# Design review: a minibinder against a PilZ domain-containing protein

A phenylalanine on a helix, beside a strand available for backbone pairing, marked this site on a PilZ domain-containing protein from Gammaproteobacteria. All structures and binding outcomes described here were computed, not measured.

Target sequence: MNLDLNRPYRKNLTSHGLIYMGGEEQEIIIKDISLTGVLAELKCDQASPKDAKDIFNMLSASTTIDLYLPEMRLAGEAEVVRVDMLNNHILLALEFRNITYDVDNQLYKRKVYRKNMTVPGRILLNGEYHEFHTVNASVDGLMINLAESIAVDAGEITVFEIERLALEGEIKVIWAERTADGGILLGLQYVHMEKTVIKGVPRFAR

Starting binder, 74 residues: MKVRFDVRRVEVDGRETESLTVTIEGDEAEMDELESLLAHNAGSPVWRLLSELIRRRRTPGGIITLVVNRLRRR

Here is the predicted structure of the unmutated complex.
């Protein structure tokens, strides 16, 4: 009796996912997964096939990617360890890094992916601009950290700017929490933005 | 033609180094075409270096391996 031939559920575990690489979201098909990583195939788009030059340029810019595996309820960052290109198939060997094991599948249904990132910006509070660093960002909002103790009320709408993301507009304070080191964390929701795409932040809403 | 990219992080003298290895395998006709394409696109410093390295390191049997190293910043 060959027990390994009686495991049809491995073929039924062909899962789909999304990857953010080279500034683009792309569909992937999961070929294999472990506790430390995943082997995935890029779903080829006949209209815009990627070649070796495209892969080299993307890896030269960054080997870190974002991924979202809805059936596994995980999202976060991974590192590209290997890319194999053969006969129009592109296989990615990915090693998990900052992964959130999301017990809530809200990313798949109604919530947006929040990318952990630290980028400087400025926000107008109490008539003065204050510098902050992001903690995370999504297409719907931000969490930011300020080193200063500033009185801020939930519901306040103000203006902000993050030059590196080419992002500016109006933002609403949803919550504020004092940190142990004397600063504050702010949960923010975009009210009005000048652009439709946030540089470096995937949507993962598909 | 087969192309493989390997990314490896290693520590050398207390500094983290990222190594990108590109392995290209093909028959002689495919390798001749690759050399021609890289020479035609040698306006970029990266592609010019790759073209020169391929030209100097080509082996019989159609396997070319290039290693590009960069220091990783934090």
């Amino acid at each position: 009796m060959n027990l390994d031939l009686n495991r049809p559920y491995r073929k039924n575990l062909t899962s789909h996912g999304l990857i953010y690489m080279g500034g683009e979201e792309q569909e992937i098909i999961i070929k294999d997964i472990s506790l430390t990583g995943v082997l995935a195939e890029l779903k080829c788009d006949q209209a815009s096939p990627k070649d070796a030059k495209d892969i080299f340029n993307m890896l030269s810019a960054s080997t870190t990617i974002d991924l979202y595996l809805p059936e596994m309820r995980l999202a976060g960052e991974a590192e590209v360890v290997r890319v194999d290109m053969l006969n129009n198939h592109i296989l990615l060997a990915l090693e998990f890094r900052n992964i959130t094991y999301d017990v809530d599948n809200q990313l798949y249904k109604r919530k947006v992916y929040r990318k952990n990132m630290t980028v400087p910006g400025r926000i107008l509070l109490n008539g003065e601009y204050h510098e902050f660093h992001t903690v995370n960002a999504s297409v719907d909002g931000l969490m930011i950290n300020l080193a200063e103790s500033i009185a801020v009320d939930a519901g306040e709408i103000t203006v902000f700017e993050i030059e590196r993301l080419a992002l500016e507009g109006e933002i609403k304070v949803i919550w504020a929490e004092r940190t142990a080191d004397g600063g504050i964390l702010l949960g923010l929701q975009y009210v009005h933005m000048e652009k439709t795409v946030i540089k470096g932040v995937p949507r993962f809403a598909r | 033609m087969k192309v493989r990219f390997d990314v490896r992080r290693v520590e050398v003298d207390g500094r983290e180094t990222e190594s990108l290895t590109v392995t290209i395998e093909g028959d002689e006709a495919e390798m001749d075409e690759l050399e021609s394409l890289l020479a035609h696109n040698a306006g970029s410093p990266v592609w010019r270096l790759l073209s020169e390295l391929i030209r100097r390191r080509r082996t019989p049997g159609g396997i070319i391996t290039l290693v590009v190293n960069r220091l990783r910043r934090r």

That phenylalanine, target Phe56, initially touched binder Phe5, Leu20, Val22, Val46 and Trp47. The binder's first strand formed backbone hydrogen bonds with target Val81, Val83 and Met85.

## The paired strand and its flanks

The first mutant changed binder lysine 2 to methionine and arginine 70 to threonine. The lysine had rested against target Leu86, and the arginine had hydrogen-bonded to the backbone of target Ser60. The predicted call was enhanced binding, and both changes were kept. The methionine still met Leu86, while binder Arg72 took over the Ser60 bond and binder Arg74 gained a salt bridge with target Glu79. A nonpolar neighbor may suit the leucine, though neither change was tested alone.

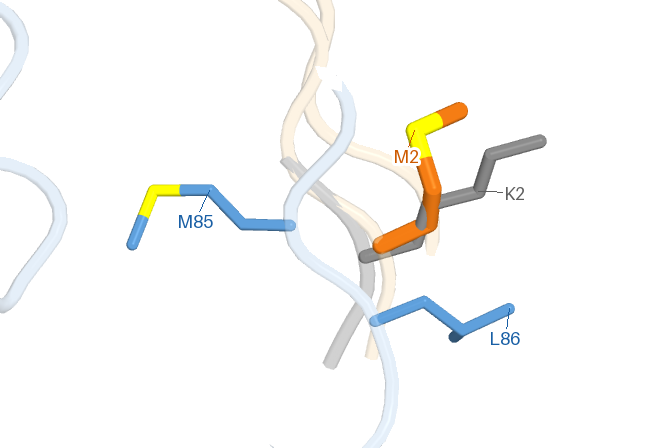
Lysine 2 to methionine beside target Met85 and Leu86, with the old side chain gray, the new one orange and target residues blue. Each close-up shows one of several predicted models, with close polar atoms joined by dashes; only those that persist from model to model count as bonds in the text.

Next, binder methionine 2 to arginine was paired with valine 7 to proline. The methionine had touched target Leu86, and the valine target Thr63 and Val81. The predicted effect was strongly unfavorable, and the mutant could not be placed reliably. Proline lacks a backbone amide hydrogen, so it may have broken the pairing with Val81.

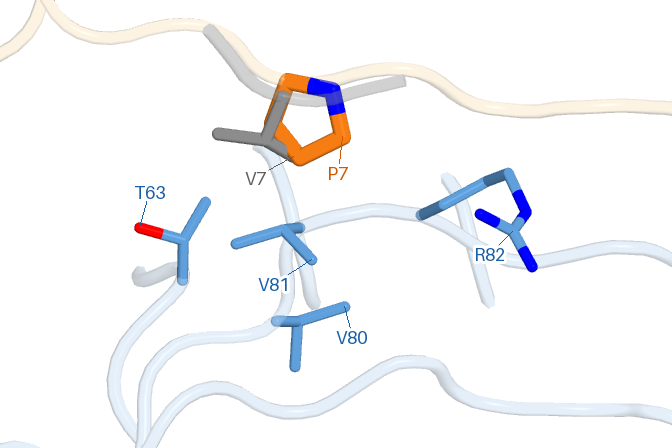
Valine 7 to proline, with target Thr63, Val80, Val81 and Arg82.

Binder arginine 9 to lysine came with valine 46 to histidine. The arginine had bonded to target Thr63, Glu79 and Val80; the valine had leaned on target Phe56. With these changes, the complex was predicted to form about as readily, and neither was kept. The histidine maintained the Phe56 contact, while the lysine only grazed Thr63 and Glu79, suggesting that the arginine's polar contacts contributed little.

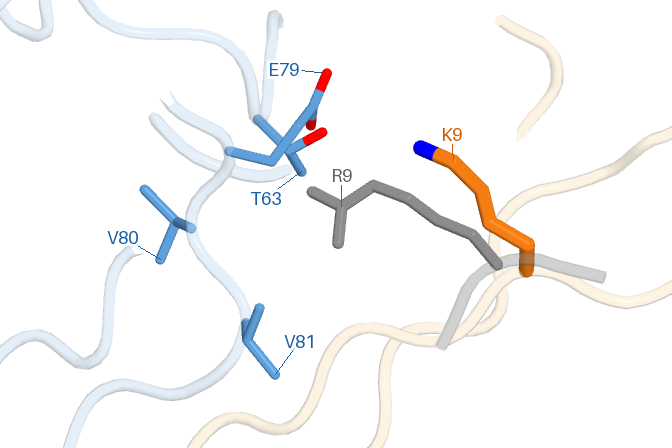
Arginine 9 to lysine, with target Thr63, Glu79, Val80 and Val81.

Another mutant changed binder valine 7 to tyrosine and arginine 72 to threonine. The valine had sat against target Thr63 and Val81, and the arginine had bonded to the target backbone at Ser60 and Ala61. In predicted binding, it fell far below the best design so far. No dependable arrangement emerged; the ring may have crowded the paired strands.

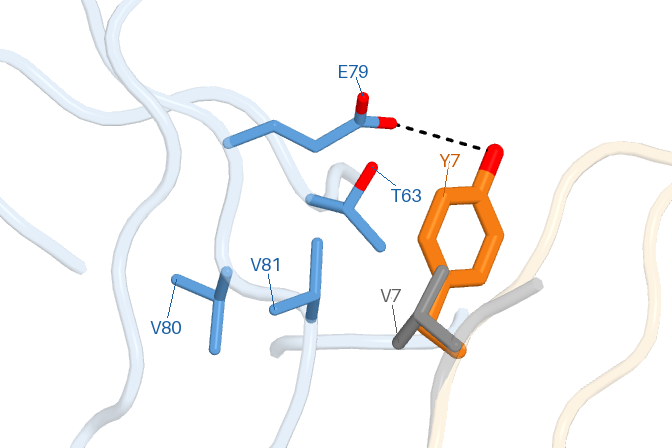
Valine 7 to tyrosine, with target Thr63, Glu79, Val80 and Val81.

## The helix and loop facing target Phe56

Binder histidine 40 to tyrosine, asparagine 41 to methionine and valine 46 to histidine were tried together. Only the valine had made a steady contact, with target Phe56. Predicted affinity improved greatly, and all three were carried forward. The tyrosine lay against target Lys53, Phe56 and Asn57, hydrogen-bonding to the last. The methionine reached Phe56, and the new histidine met target Ser60. Binder Ser36, Leu37 and Ser44 also gained contacts. Fuller burial of Phe56 by the helix was the likeliest reason, since the change at 46 had earlier appeared in a neutral mutant, but individual shares remained unknown.

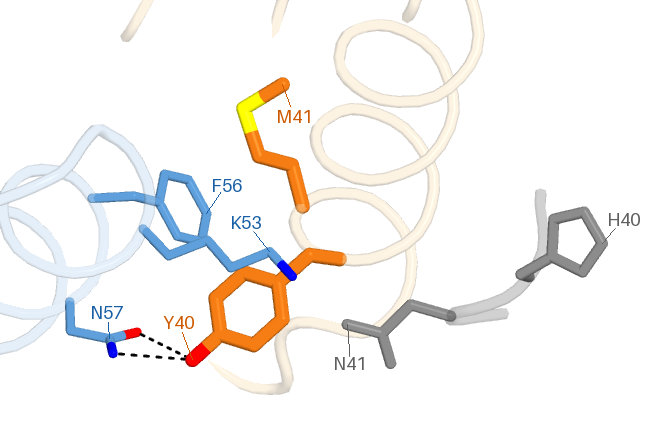
Histidine 40 to tyrosine and asparagine 41 to methionine near target Lys53, Phe56 and Asn57, with the old binder laid onto the new pose.

Binder histidine 46 to phenylalanine and arginine 72 to methionine followed. Both old residues had touched target Ser60, with the arginine bonding to its backbone and that of Leu59. The prediction was sharply reduced binding. The phenylalanine met target Phe56, the methionine made only glancing contact, and binder Ser36 and Leu37 lost contacts. Methionine cannot donate arginine's side-chain hydrogen bonds, which may explain part of the loss.

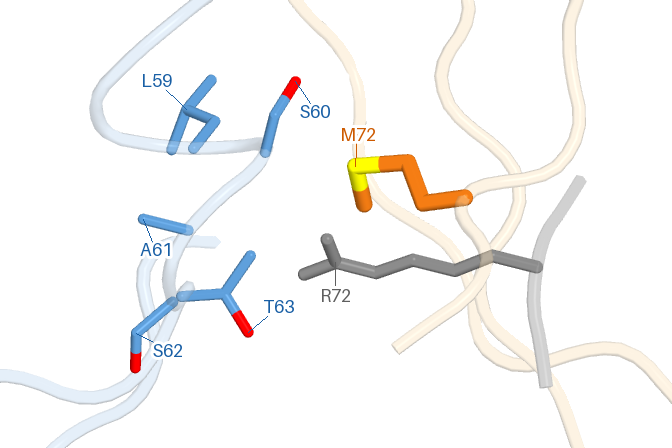
Arginine 72 to methionine, with target Leu59, Ser60, Ala61, Ser62 and Thr63.

## The first strand's side chains and the loops

Binder phenylalanine 5 to tyrosine was combined with valine 7 to phenylalanine. The original ring had nestled among target Ala52, Ile55, Phe56, Leu59 and Val83, and the valine against target Thr63 and Val81. The computed effect was highly unfavorable, leaving no trustworthy complex. A hydroxyl in a nonpolar pocket, excess bulk at position 7, or both could have been responsible.

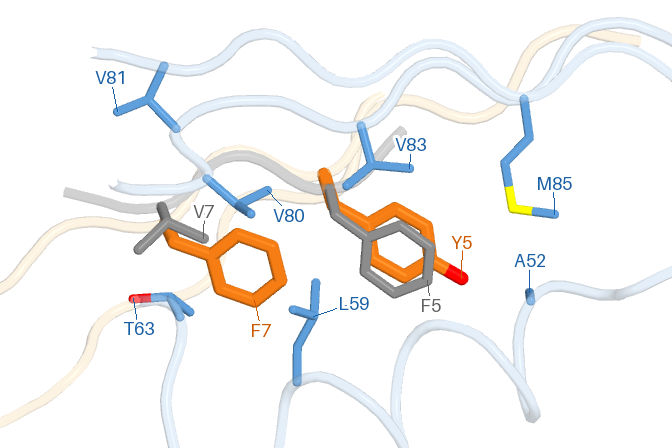
Phenylalanine 5 to tyrosine and valine 7 to phenylalanine, with target Ala52, Leu59, Thr63, Val80, Val81, Val83 and Met85.

Binder phenylalanine 5 to tryptophan, in that same pocket, came with lysine replacing arginine 74, which had only brushed target Thr63, Thr64 and Glu79. The complex was predicted to form far less readily, and its geometry was uncertain. Because the arginine had been peripheral, an oversized ring seemed the likelier cause.

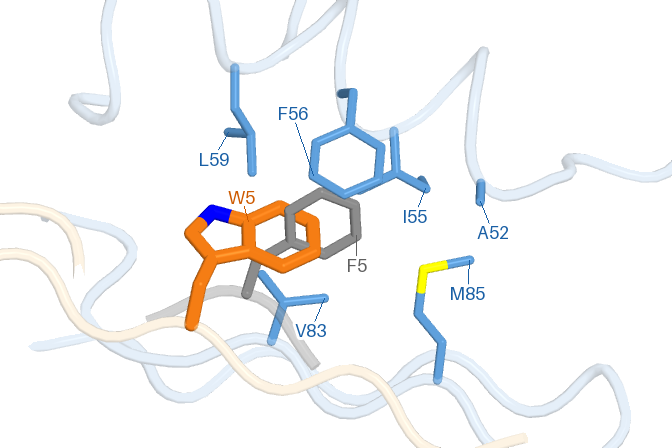
Phenylalanine 5 to tryptophan, with target Ala52, Ile55, Phe56, Leu59, Val83 and Met85.

Binder methionine 2 to proline and histidine 46 to valine altered the partners of target Leu86 and Ser60, respectively. This mutant greatly underperformed the best design so far in predicted binding and had no reliable placement. Valine had been tolerated at 46 in earlier designs, so suspicion fell on proline distorting the strand, although the remodelled interface might have needed the histidine.

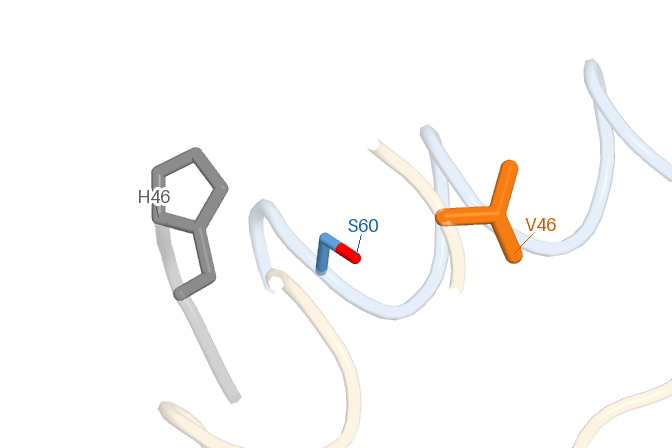
Histidine 46 to valine near target Ser60, with the mutant laid onto the earlier design's pose.

## Where the binder's sheet and helix meet the target

Binder leucine 20 to phenylalanine accompanied leucine 37 to arginine. The former leucine had touched target Phe56, the latter target Ala52 and Lys53. Predicted affinity declined steeply. The new ring scarcely reached the target, the arginine held no lasting contact, and binder Tyr40 lost its packing against Lys53 and Phe56. Repulsion from Lys53 or crowding at position 20 may have displaced the helix.

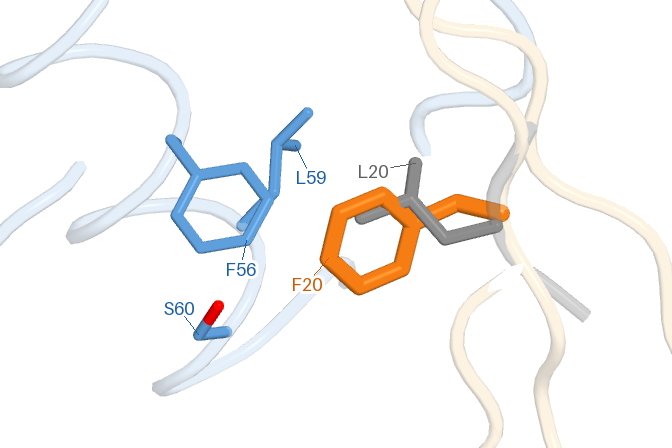
Leucine 20 to phenylalanine, with target Phe56, Leu59 and Ser60.

Binder arginine 4 to isoleucine was tried with valine 7 to phenylalanine. The arginine had lain against target Arg82 and formed a salt bridge with target Asp84; the valine had met target Thr63 and Val81. The predicted call was much weaker binding, without a credible structure. The salt bridge may have mattered, but every mutant with a ring at position 7 had fared similarly.

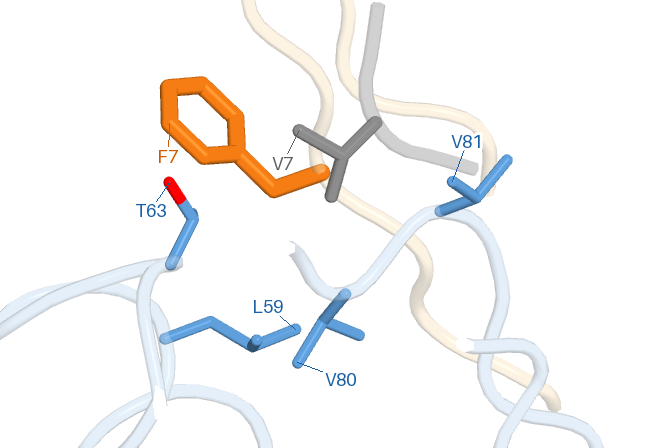
Valine 7 to phenylalanine near target Leu59, Thr63, Val80 and Val81, with the mutant laid onto the earlier design's pose.

Binder leucine 37 to phenylalanine came with arginine 55 to threonine. The leucine had contacted target Ala52 and Lys53, while the arginine had no stable target partner. The predicted effect was favorable, and both changes were kept. The phenylalanine retained the leucine's contacts and added target Phe56, while the threonine remained uninvolved. Extra aromatic packing probably explained the gain, though it was not isolated here.

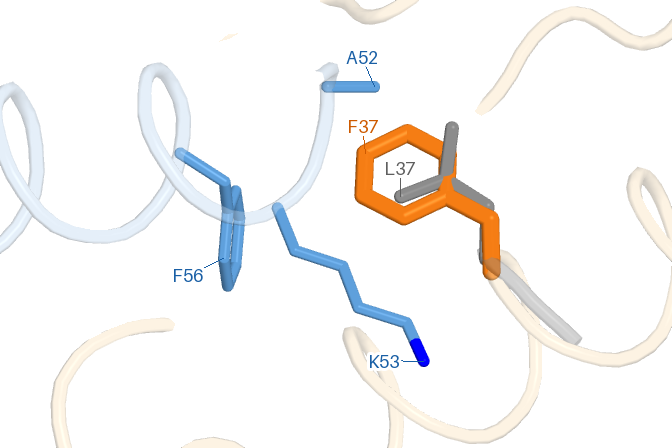
Leucine 37 to phenylalanine, with target Ala52, Lys53 and Phe56.

Binder phenylalanine 37 to leucine and tyrosine 40 to glycine replaced two rings that had touched target Lys53 and Phe56. Upon these changes, the complex was predicted to form less readily. The leucine no longer reached Phe56, and the glycine hardly did, also giving up the bond to target Asn57. New contacts from binder Arg9 apparently could not compensate.

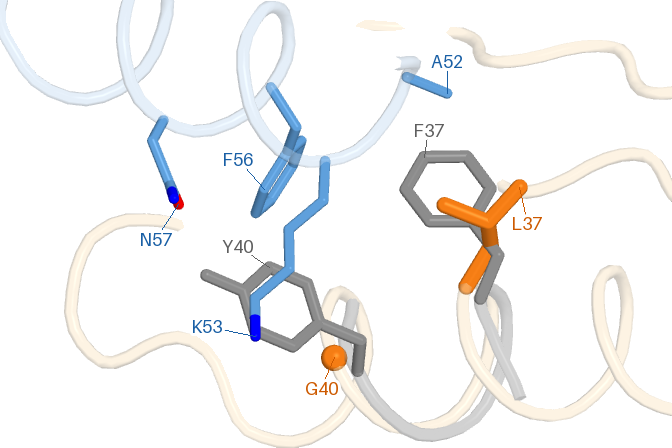
Phenylalanine 37 to leucine and tyrosine 40 to glycine, with target Ala52, Lys53, Phe56 and Asn57.

Another mutant combined binder valine 3 to threonine, glutamate 30 to aspartate and tyrosine 40 to histidine. The valine had touched target Ala52 and Met85, the glutamate nothing consistently, and the tyrosine target Lys53, Phe56 and Asn57. It roughly matched the best design so far in predicted binding and was not adopted. Threonine preserved valine's contacts, and histidine still met Lys53 and Phe56 and bonded to Asn57. Similar shapes and bonding probably made these replacements tolerable.

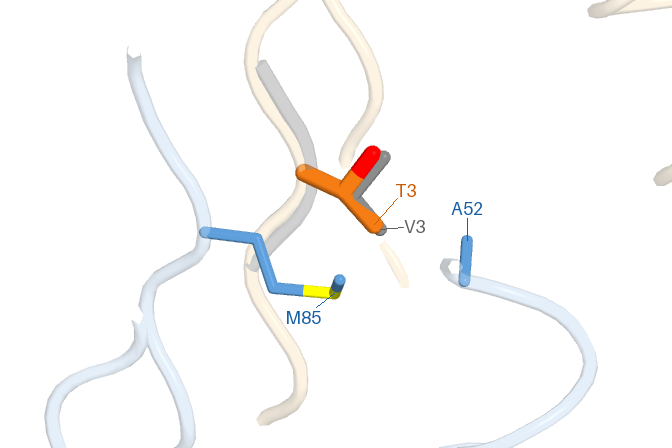
Valine 3 to threonine, with target Ala52 and Met85.

Binder leucine 20 to phenylalanine, phenylalanine 37 to tyrosine and serine 44 to glutamate changed three neighbors of target Phe56. Predicted affinity dropped markedly. None of the replacements met Phe56: the phenylalanine lay on target Leu59 and Thr63, the tyrosine touched target Lys53 and bonded to Asn57, and the glutamate found no steady partner. Binder Tyr40 lost contacts while binder Glu33, Leu34 and Leu38 gained them, suggesting that the helix had shifted.

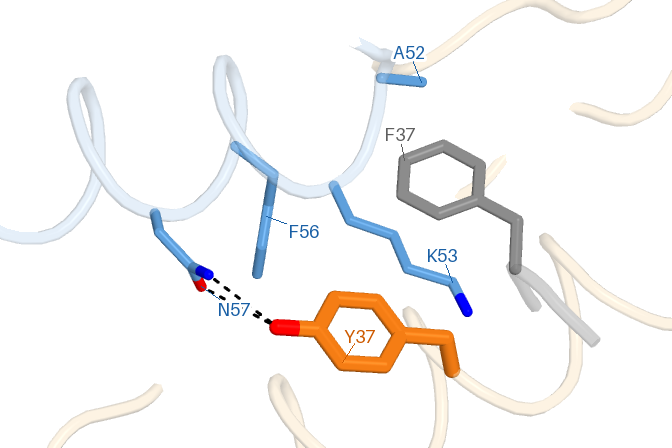
Phenylalanine 37 to tyrosine, with target Ala52, Lys53, Phe56 and Asn57.

## The whole interface

The best design overall carried Met2, Phe37, Tyr40, Met41, His46, Thr55 and Thr70. Its interface was confidently modelled, and its predicted binding was far better than the starting binder's.

Final sequence: MMVRFDVRRVEVDGRETESLTVTIEGDEAEMDELESFLAYMAGSPHWRLLSELITRRRTPGGIITLVVNTLRRR

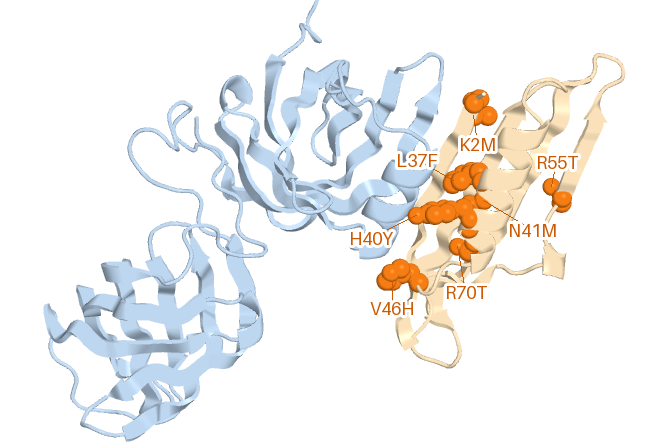
The final complex, with the target pale blue, the binder pale orange and side chains that differ from the start as orange spheres.

The predictions favored a binder strand paired with target Val81, Val83 and Met85, presenting a small branched residue at 3, phenylalanine at 5 and valine at 7. They also favored enclosing target Phe56 with binder Leu20, Phe37, Met41 and a ring at 40 able to hydrogen-bond to target Asn57. Binder Arg4 and Arg72 seemed worth retaining for their polar contacts with target Asp84 and the backbone around target Ser60.

The binder changes to avoid, all judged from combined mutants, were proline in the paired strand, larger rings at 5, aromatics at 7 or 20, arginine or tyrosine at 37, glycine at 40, glutamate at 44 and phenylalanine at 46.